# Editing a nanobody against a bacterial YdhG-like protein

The target is a bacterial YdhG-like domain-containing protein: MADDSDVTAFLATVPDAQRRADAERLCELAAEVTGAPPALWSGSIIGFGSHHYRYESGREGDTPAIGFSPRKAALVLYYLPDDESLRARLGSHTTGKGCVYVKRLADVDEEVLGELIRAAFQTRNVT

The starting design is a nanobody: EVQLVESGGGLVQAGGSLRLSCVASGITIDDHLMAWYRQPPGNERDWVATITDDGTYYADSVKGRFTVSRDNAKNTLYLQMNSLEPEDTATYYCWDMEYDIWGQGTLVTVSS

In silico complex, binder last:
Amino acid sequence: MADDSDVTAFLATVPDAQRRADAERLCELAAEVTGAPPALWSGSIIGFGSHHYRYESGREGDTPAIGFSPRKAALVLYYLPDDESLRARLGSHTTGKGCVYVKRLADVDEEVLGELIRAAFQTRNVT
Amino acid sequence: EVQLVESGGGLVQAGGSLRLSCVASGITIDDHLMAWYRQPPGNERDWVATITDDGTYYADSVKGRFTVSRDNAKNTLYLQMNSLEPEDTATYYCWDMEYDIWGQGTLVTVSS
């Protein structure tokens, strides 16, 4: 099983069935592409891999290398690269600082999304 | 420019309460995924609580004692900490996931 039991329990709490199904599929896609198991970060982020950061102050911490959260209005994907060519081919989405919003997984090209996820993971993941 | 600033830490006796604030400037936090973390002395940083547009989430160790909330008019995230225990002693940090920025932290010391 590729899923963390905490991730499975979290996905079951997503009330909208369509959002839940899209999140389940996105979880499968990300696990396939990264080769990493899903893990639940911060109670609501499904993450793959690990990324270590250090501030100028010397403070440090970890984030997922790539992750997403099934939110009320959209799936929110974190840490996708700023590859304009791939994003132009992705399909329907909007962007914020550091994140990409997708209303329906059916509105995007999963092969392009997989390439974005792989690129983020390869750049950010610490083994 | 873009900053998160925590405040409200201090010394409190076990069983007491404290409310931490995290004021954001240079961004609006209205519907962001934001979290509180804490770092006990000599230990790793641990997740405490998260707020999103859809709800709040808590680490098992703080469920029922801590409440995360935000006031959009003040652009401020809060952590209400009740029934404090010495094990809650840590520096508390707020984090905005959407902008991937952290505050400088505020120290909470719980004495027995």

The nanobody lies across the target's strands and neighbouring loops. Its Leu33 (CDR1), Trp95 and Met97 (CDR3) gather around target Ile45, while Tyr37, Trp47 and Thr50 meet the loop at target Ser42. In CDR2, Asp53 forms a salt bridge with target Arg71, and framework Trp102 rests against target Tyr53 and Tyr55.

Numbering is sequential along each chain rather than by an antibody scheme, and residues not marked as the target's belong to the binder. Every structure and every effect on binding here is a computational judgement, not a measurement. The baseline is the best design so far, and edits are kept only when they improve on it.

Trial 1. With L33V in CDR1 and E98Y in CDR3, the design is predicted to bind worse. Leu33 had touched target Ile45, and Glu98 had hydrogen-bonded to target Tyr101. Valine shortens one side chain and tyrosine removes the other's charge, but no reliable pose emerges to show which matters.

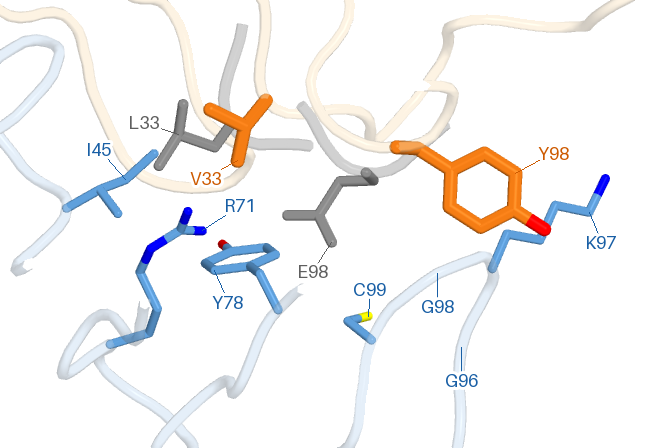
E98Y and L33V, with old side chains in gray, new ones in orange, and target residues including Ile45, Tyr78 and Cys99 in blue. Each close-up shows one of several predicted models, with close polar atoms joined by dashes; the text counts only contacts that most of the models share.

Trial 2. T52H in CDR2 and M97F in CDR3 lower predicted affinity. In the baseline, Thr52 touches target Arg71, and Met97 nestles among target Ile45, Tyr78 and Tyr79. A rigid ring may fit there less easily than flexible methionine, though the edited complex is too uncertain to tell.

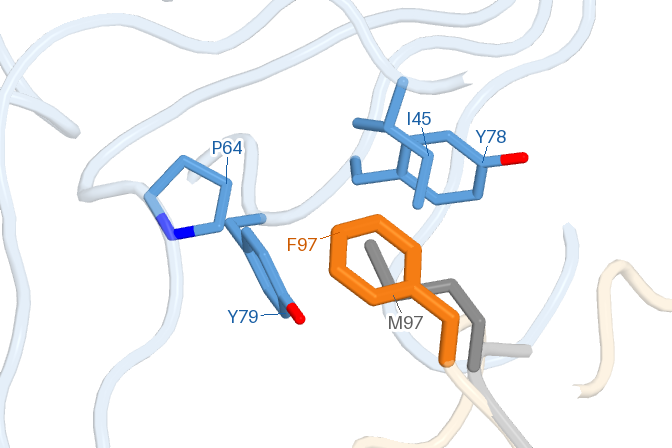
M97F beside target Ile45, Pro64, Tyr78 and Tyr79.

Trial 3. Y57R in CDR2 and I101V in CDR3 increase predicted affinity greatly, and both are carried forward. Tyr57 lay against target Phe10, Gly43 and Ser44. Arginine keeps the first contact and hydrogen-bonds to target Thr13, so its long stem and polar tip plausibly suit this helix. Val101 gives up a faint touch on target Tyr55, and its share of the gain is unknown.

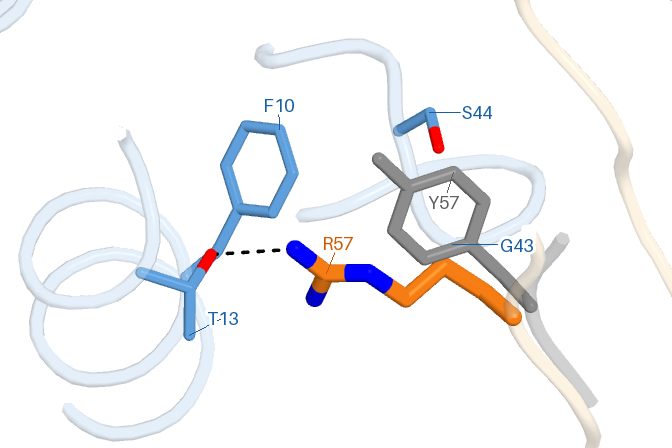
Y57R beside target Phe10, Thr13, Gly43 and Ser44.

Trial 4. After D31I in CDR1 and Y99I in CDR3, predicted affinity is lower. Position 31 keeps its backbone hydrogen bond to target Arg71, and position 99 still leans on target Lys97. The contacts do not explain the decline.

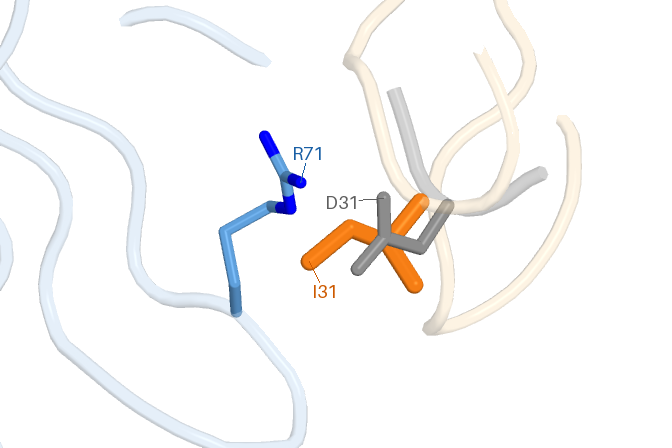
D31I beside target Arg71.

Trial 5. The design carrying L33S and M97Y is predicted to bind much worse and cannot be placed with confidence. Both old side chains touched target Ile45. Making one small and polar and the other bulky probably disrupts that hydrophobic cluster.

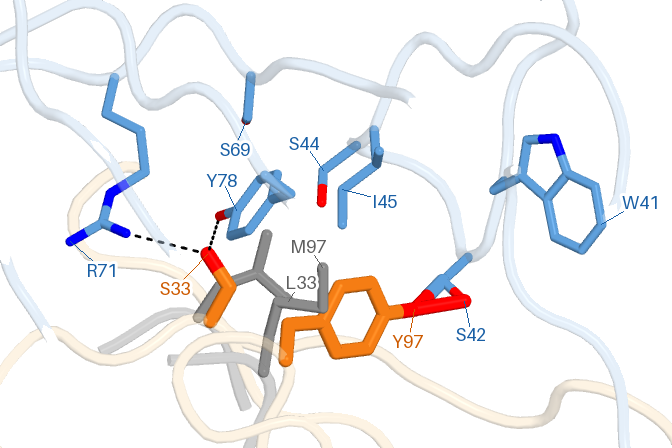
M97Y and L33S near target Trp41, Ser42, Ile45 and Tyr78.

Trial 6. D31S, L33F and E98N leave predicted affinity about the same, so the baseline stands. Phe33 reaches beyond target Ile45 to target Ser42 and Ser44. Asn98 trades glutamate's bonds with target Arg71 and Tyr78 for a hydrogen bond to the backbone of target Lys97. The pose shifts, and position 31 lets go of target Arg71, so gains and losses may cancel.

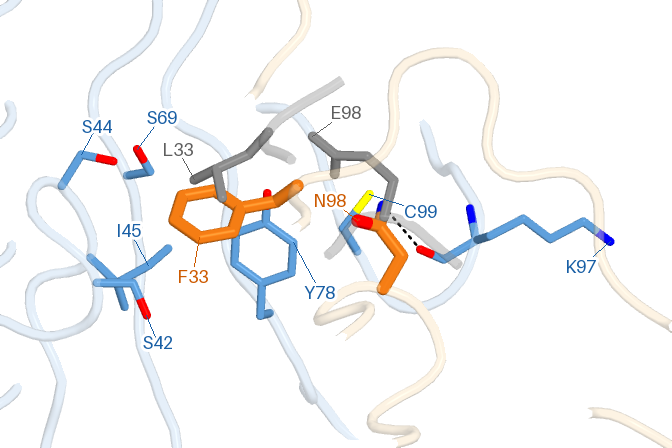
L33F and E98N near target Ser42, Ser44, Ile45 and Lys97.

Trial 7. With D53E, W95F and M97L, predicted affinity decreases sharply. Glu53 keeps the salt bridge to target Arg71 but leaves target Lys72, and Leu97 touches the same residues as methionine. The smaller Phe95 no longer reaches target Ile45, a plausible cause that this trial does not isolate.

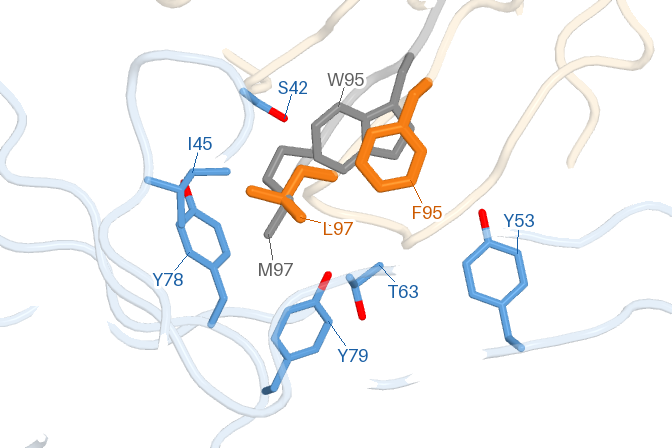
M97L and W95F near target Ile45, Tyr78 and Tyr79.

Trial 8. H32D in CDR1, paired with R57Y, gives much lower predicted affinity. His32 only grazed target Arg71, whereas Asp32 forms a salt bridge with target Lys97. Tyr57 resumes its original packing without the hydrogen bond to target Thr13. Read alongside trial 3, this suggests that arginine matters at position 57.

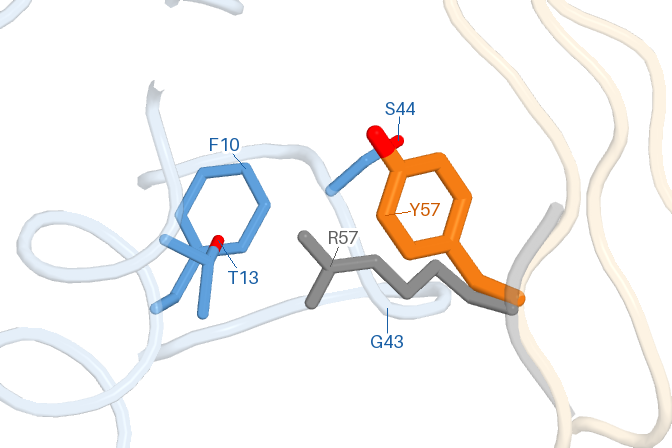
R57Y beside target Phe10, Thr13, Gly43 and Ser44.

Trial 9. T50Q, D53G and M97V yield a design predicted to bind far worse, with no dependable pose. Thr50 had bonded to the backbone of target Ser42, where glutamine may be too long. Glycine cannot keep the salt bridge to target Arg71, and valine has less reach toward target Tyr78 and Tyr79. Any of these could contribute.

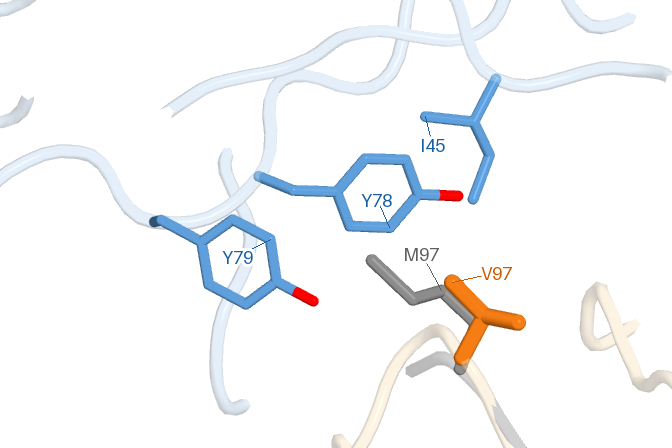
M97V beside target Ile45, Tyr78 and Tyr79.

Trial 10. Under R57Q and E98K, predicted affinity falls steeply. Gln57 leaves the target's helix and touches only target Gly43. Lys98 lies along target Gly96 to Cys99, forfeiting the bonds to target Arg71 and Tyr78. It also brings positive charge near target Lys97, which is probably unfavourable.

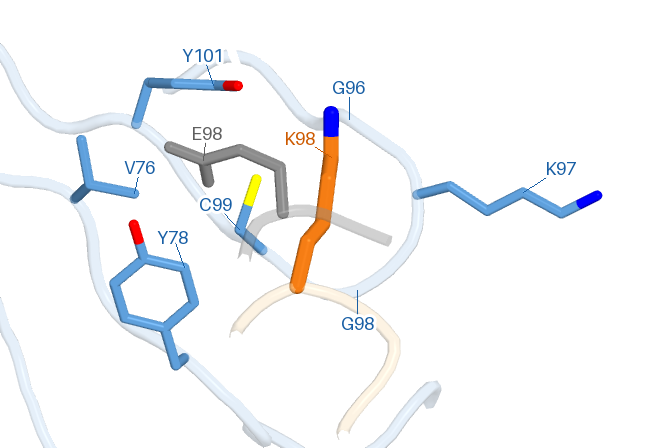
E98K near target Tyr78, Gly96, Lys97, Gly98 and Cys99.

Trial 11. H32D and E98N together are predicted to make the nanobody bind better, and both enter the baseline. The two positions turn from target Arg71 to target Lys97: Asp32 pairs with its charge, and Asn98 hydrogen-bonds to its backbone. The backbones of Thr28 and Asp30 bond to the same lysine. Neither edit brought a gain in its earlier company, so they may cooperate, or their earlier partners may have masked a benefit.

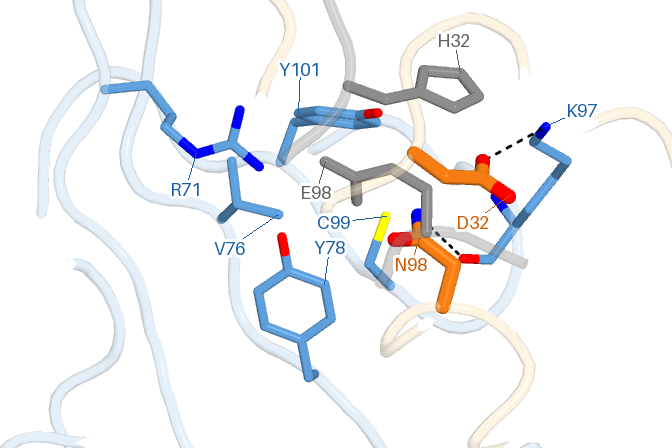
E98N and H32D near target Arg71, Tyr78 and Lys97.

Trial 12. Combining D54R in CDR2 with N98Q and D100T in CDR3 decreases predicted affinity. Arg54 gains a hydrogen bond to target Thr13 but puts positive charge beside target Arg71 and Lys72. The longer Gln98 misses the backbone of target Lys97, and Thr100 loses aspartate's salt bridge to target Arg124. Charge repulsion and the missed backbone bond are both plausible costs.

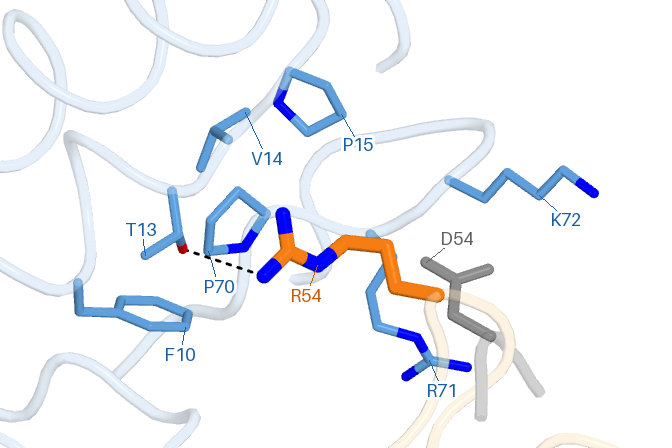
D54R near target Thr13, Val14, Arg71 and Lys72.

Trial 13. With T50H and R57H, predicted affinity is far lower. His50 keeps the bond to the backbone of target Ser42 and adds contacts with target Gly43 and Ser44. His57 holds nothing steadily, where arginine had engaged target Phe10 and Gly43. That loss may outweigh the additions, or the ring at position 50 may itself fit poorly.

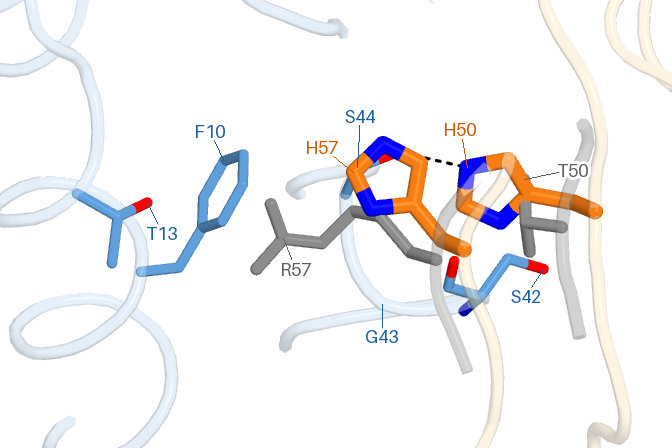
T50H and R57H near target Phe10, Ser42, Gly43 and Ser44.

Trial 14. L33Y, D53E and D100G raise predicted affinity, and all three are kept. Like leucine, Tyr33 covers target Ile45, but it also hydrogen-bonds with target Ser42, Ser44 and Ile45. A ring with a hydroxyl seems well matched to this partly polar patch. Glu53 preserves the salt bridge to target Arg71, while Gly100 sheds the bonds to target Thr63 and Arg124, which appear dispensable here. Tyr33 is the likeliest contributor, though it is not tested alone.

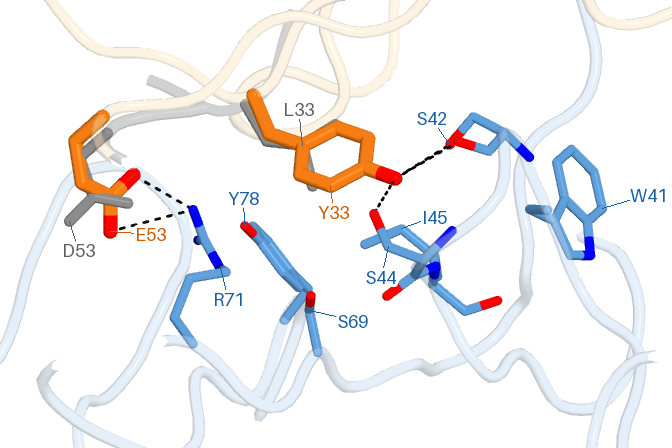
L33Y and D53E near target Ser42, Ser44, Ile45 and Arg71.

Trial 15. T28K and A35F, both in CDR1, give a design predicted to bind much worse, and its placement is uncertain. Thr28 had bonded through its backbone to target Lys97, which a new lysine might repel. Ala35 only brushed target Ser42, but that need not mean there is room for a ring.

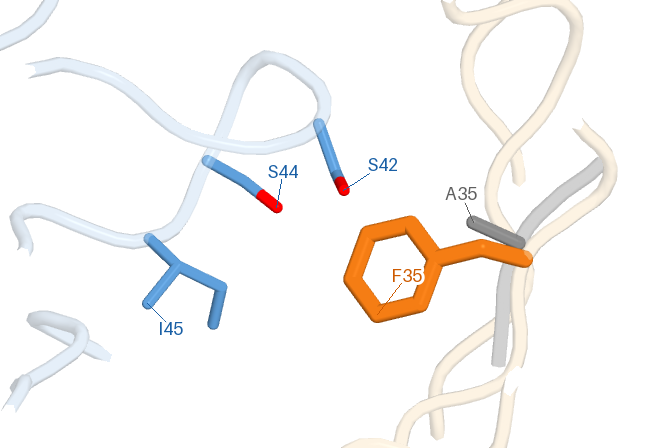
A35F beside target Ser42, Ser44 and Ile45.

Trial 16. After I29T in CDR1 and N98L, predicted affinity decreases greatly. Position 29 loses only a marginal contact with target Lys97. Leu98 still touches that lysine but has no amide to bond to its backbone, and Asp30 loses its salt bridge to it as well. Packing seems a poor substitute for this polar network.

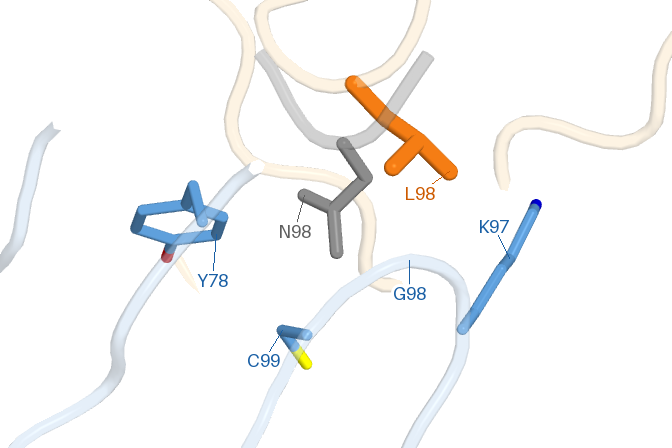
N98L beside target Tyr78, Lys97, Gly98 and Cys99.

Trial 17. T50D, D54E and G100I leave predicted affinity much lower. Asp50 loses the hydrogen bond to the backbone of target Ser42, perhaps stranding a charge at the interface. Glu54 keeps its hold on target Arg71 and Lys72. Ile100 presses on target Tyr53, Thr63 and Tyr79, which glycine hardly reached, while Glu1 and Gln3 lose contacts with the target.

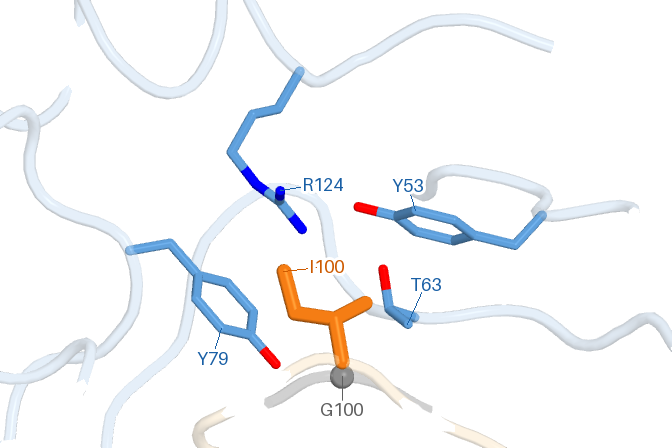
G100I beside target Tyr53, Thr63, Tyr79 and Arg124.

The best design is that of trial 14, which has a confidently modelled interface and is predicted to bind far better than the start. It carries H32D, L33Y, D53E, Y57R, E98N, D100G and I101V: EVQLVESGGGLVQAGGSLRLSCVASGITIDDDYMAWYRQPPGNERDWVATITEDGTRYADSVKGRFTVSRDNAKNTLYLQMNSLEPEDTATYYCWDMNYGVWGQGTLVTVSS

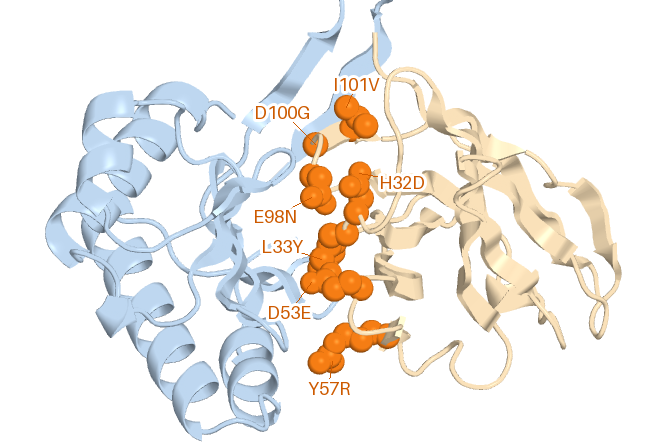
The final complex, with the target in pale blue, the binder in pale orange and side chains that differ from the start as orange spheres.

Because every trial combines edits, preferences at single positions remain inferences. At the centre, the predictions favor a hydrogen-bonding aromatic, Tyr33, against target Ser42 to Ile45, supported by small, polar Thr50, large Trp95 and flexible Met97. Framework Tyr37 and Trp47 also hold target Ser42, while Val101 and Trp102 cover target Tyr53. Around the target's positive charges they favor acids and a short amide: Asp30, Asp32 and Asn98 at target Lys97, and Glu53 and Asp54 by target Arg71 and Lys72. They also favor Arg57, although the final contacts do not show why.

The predictions argue against shrinking position 33, replacing Thr50, Arg57, Trp95 or Met97, adding bulk at positions 35 or 100, and placing positive charge at positions 28, 54 or 98. They favor side chains matched to the local charge and backbone over those that simply touch more of the target.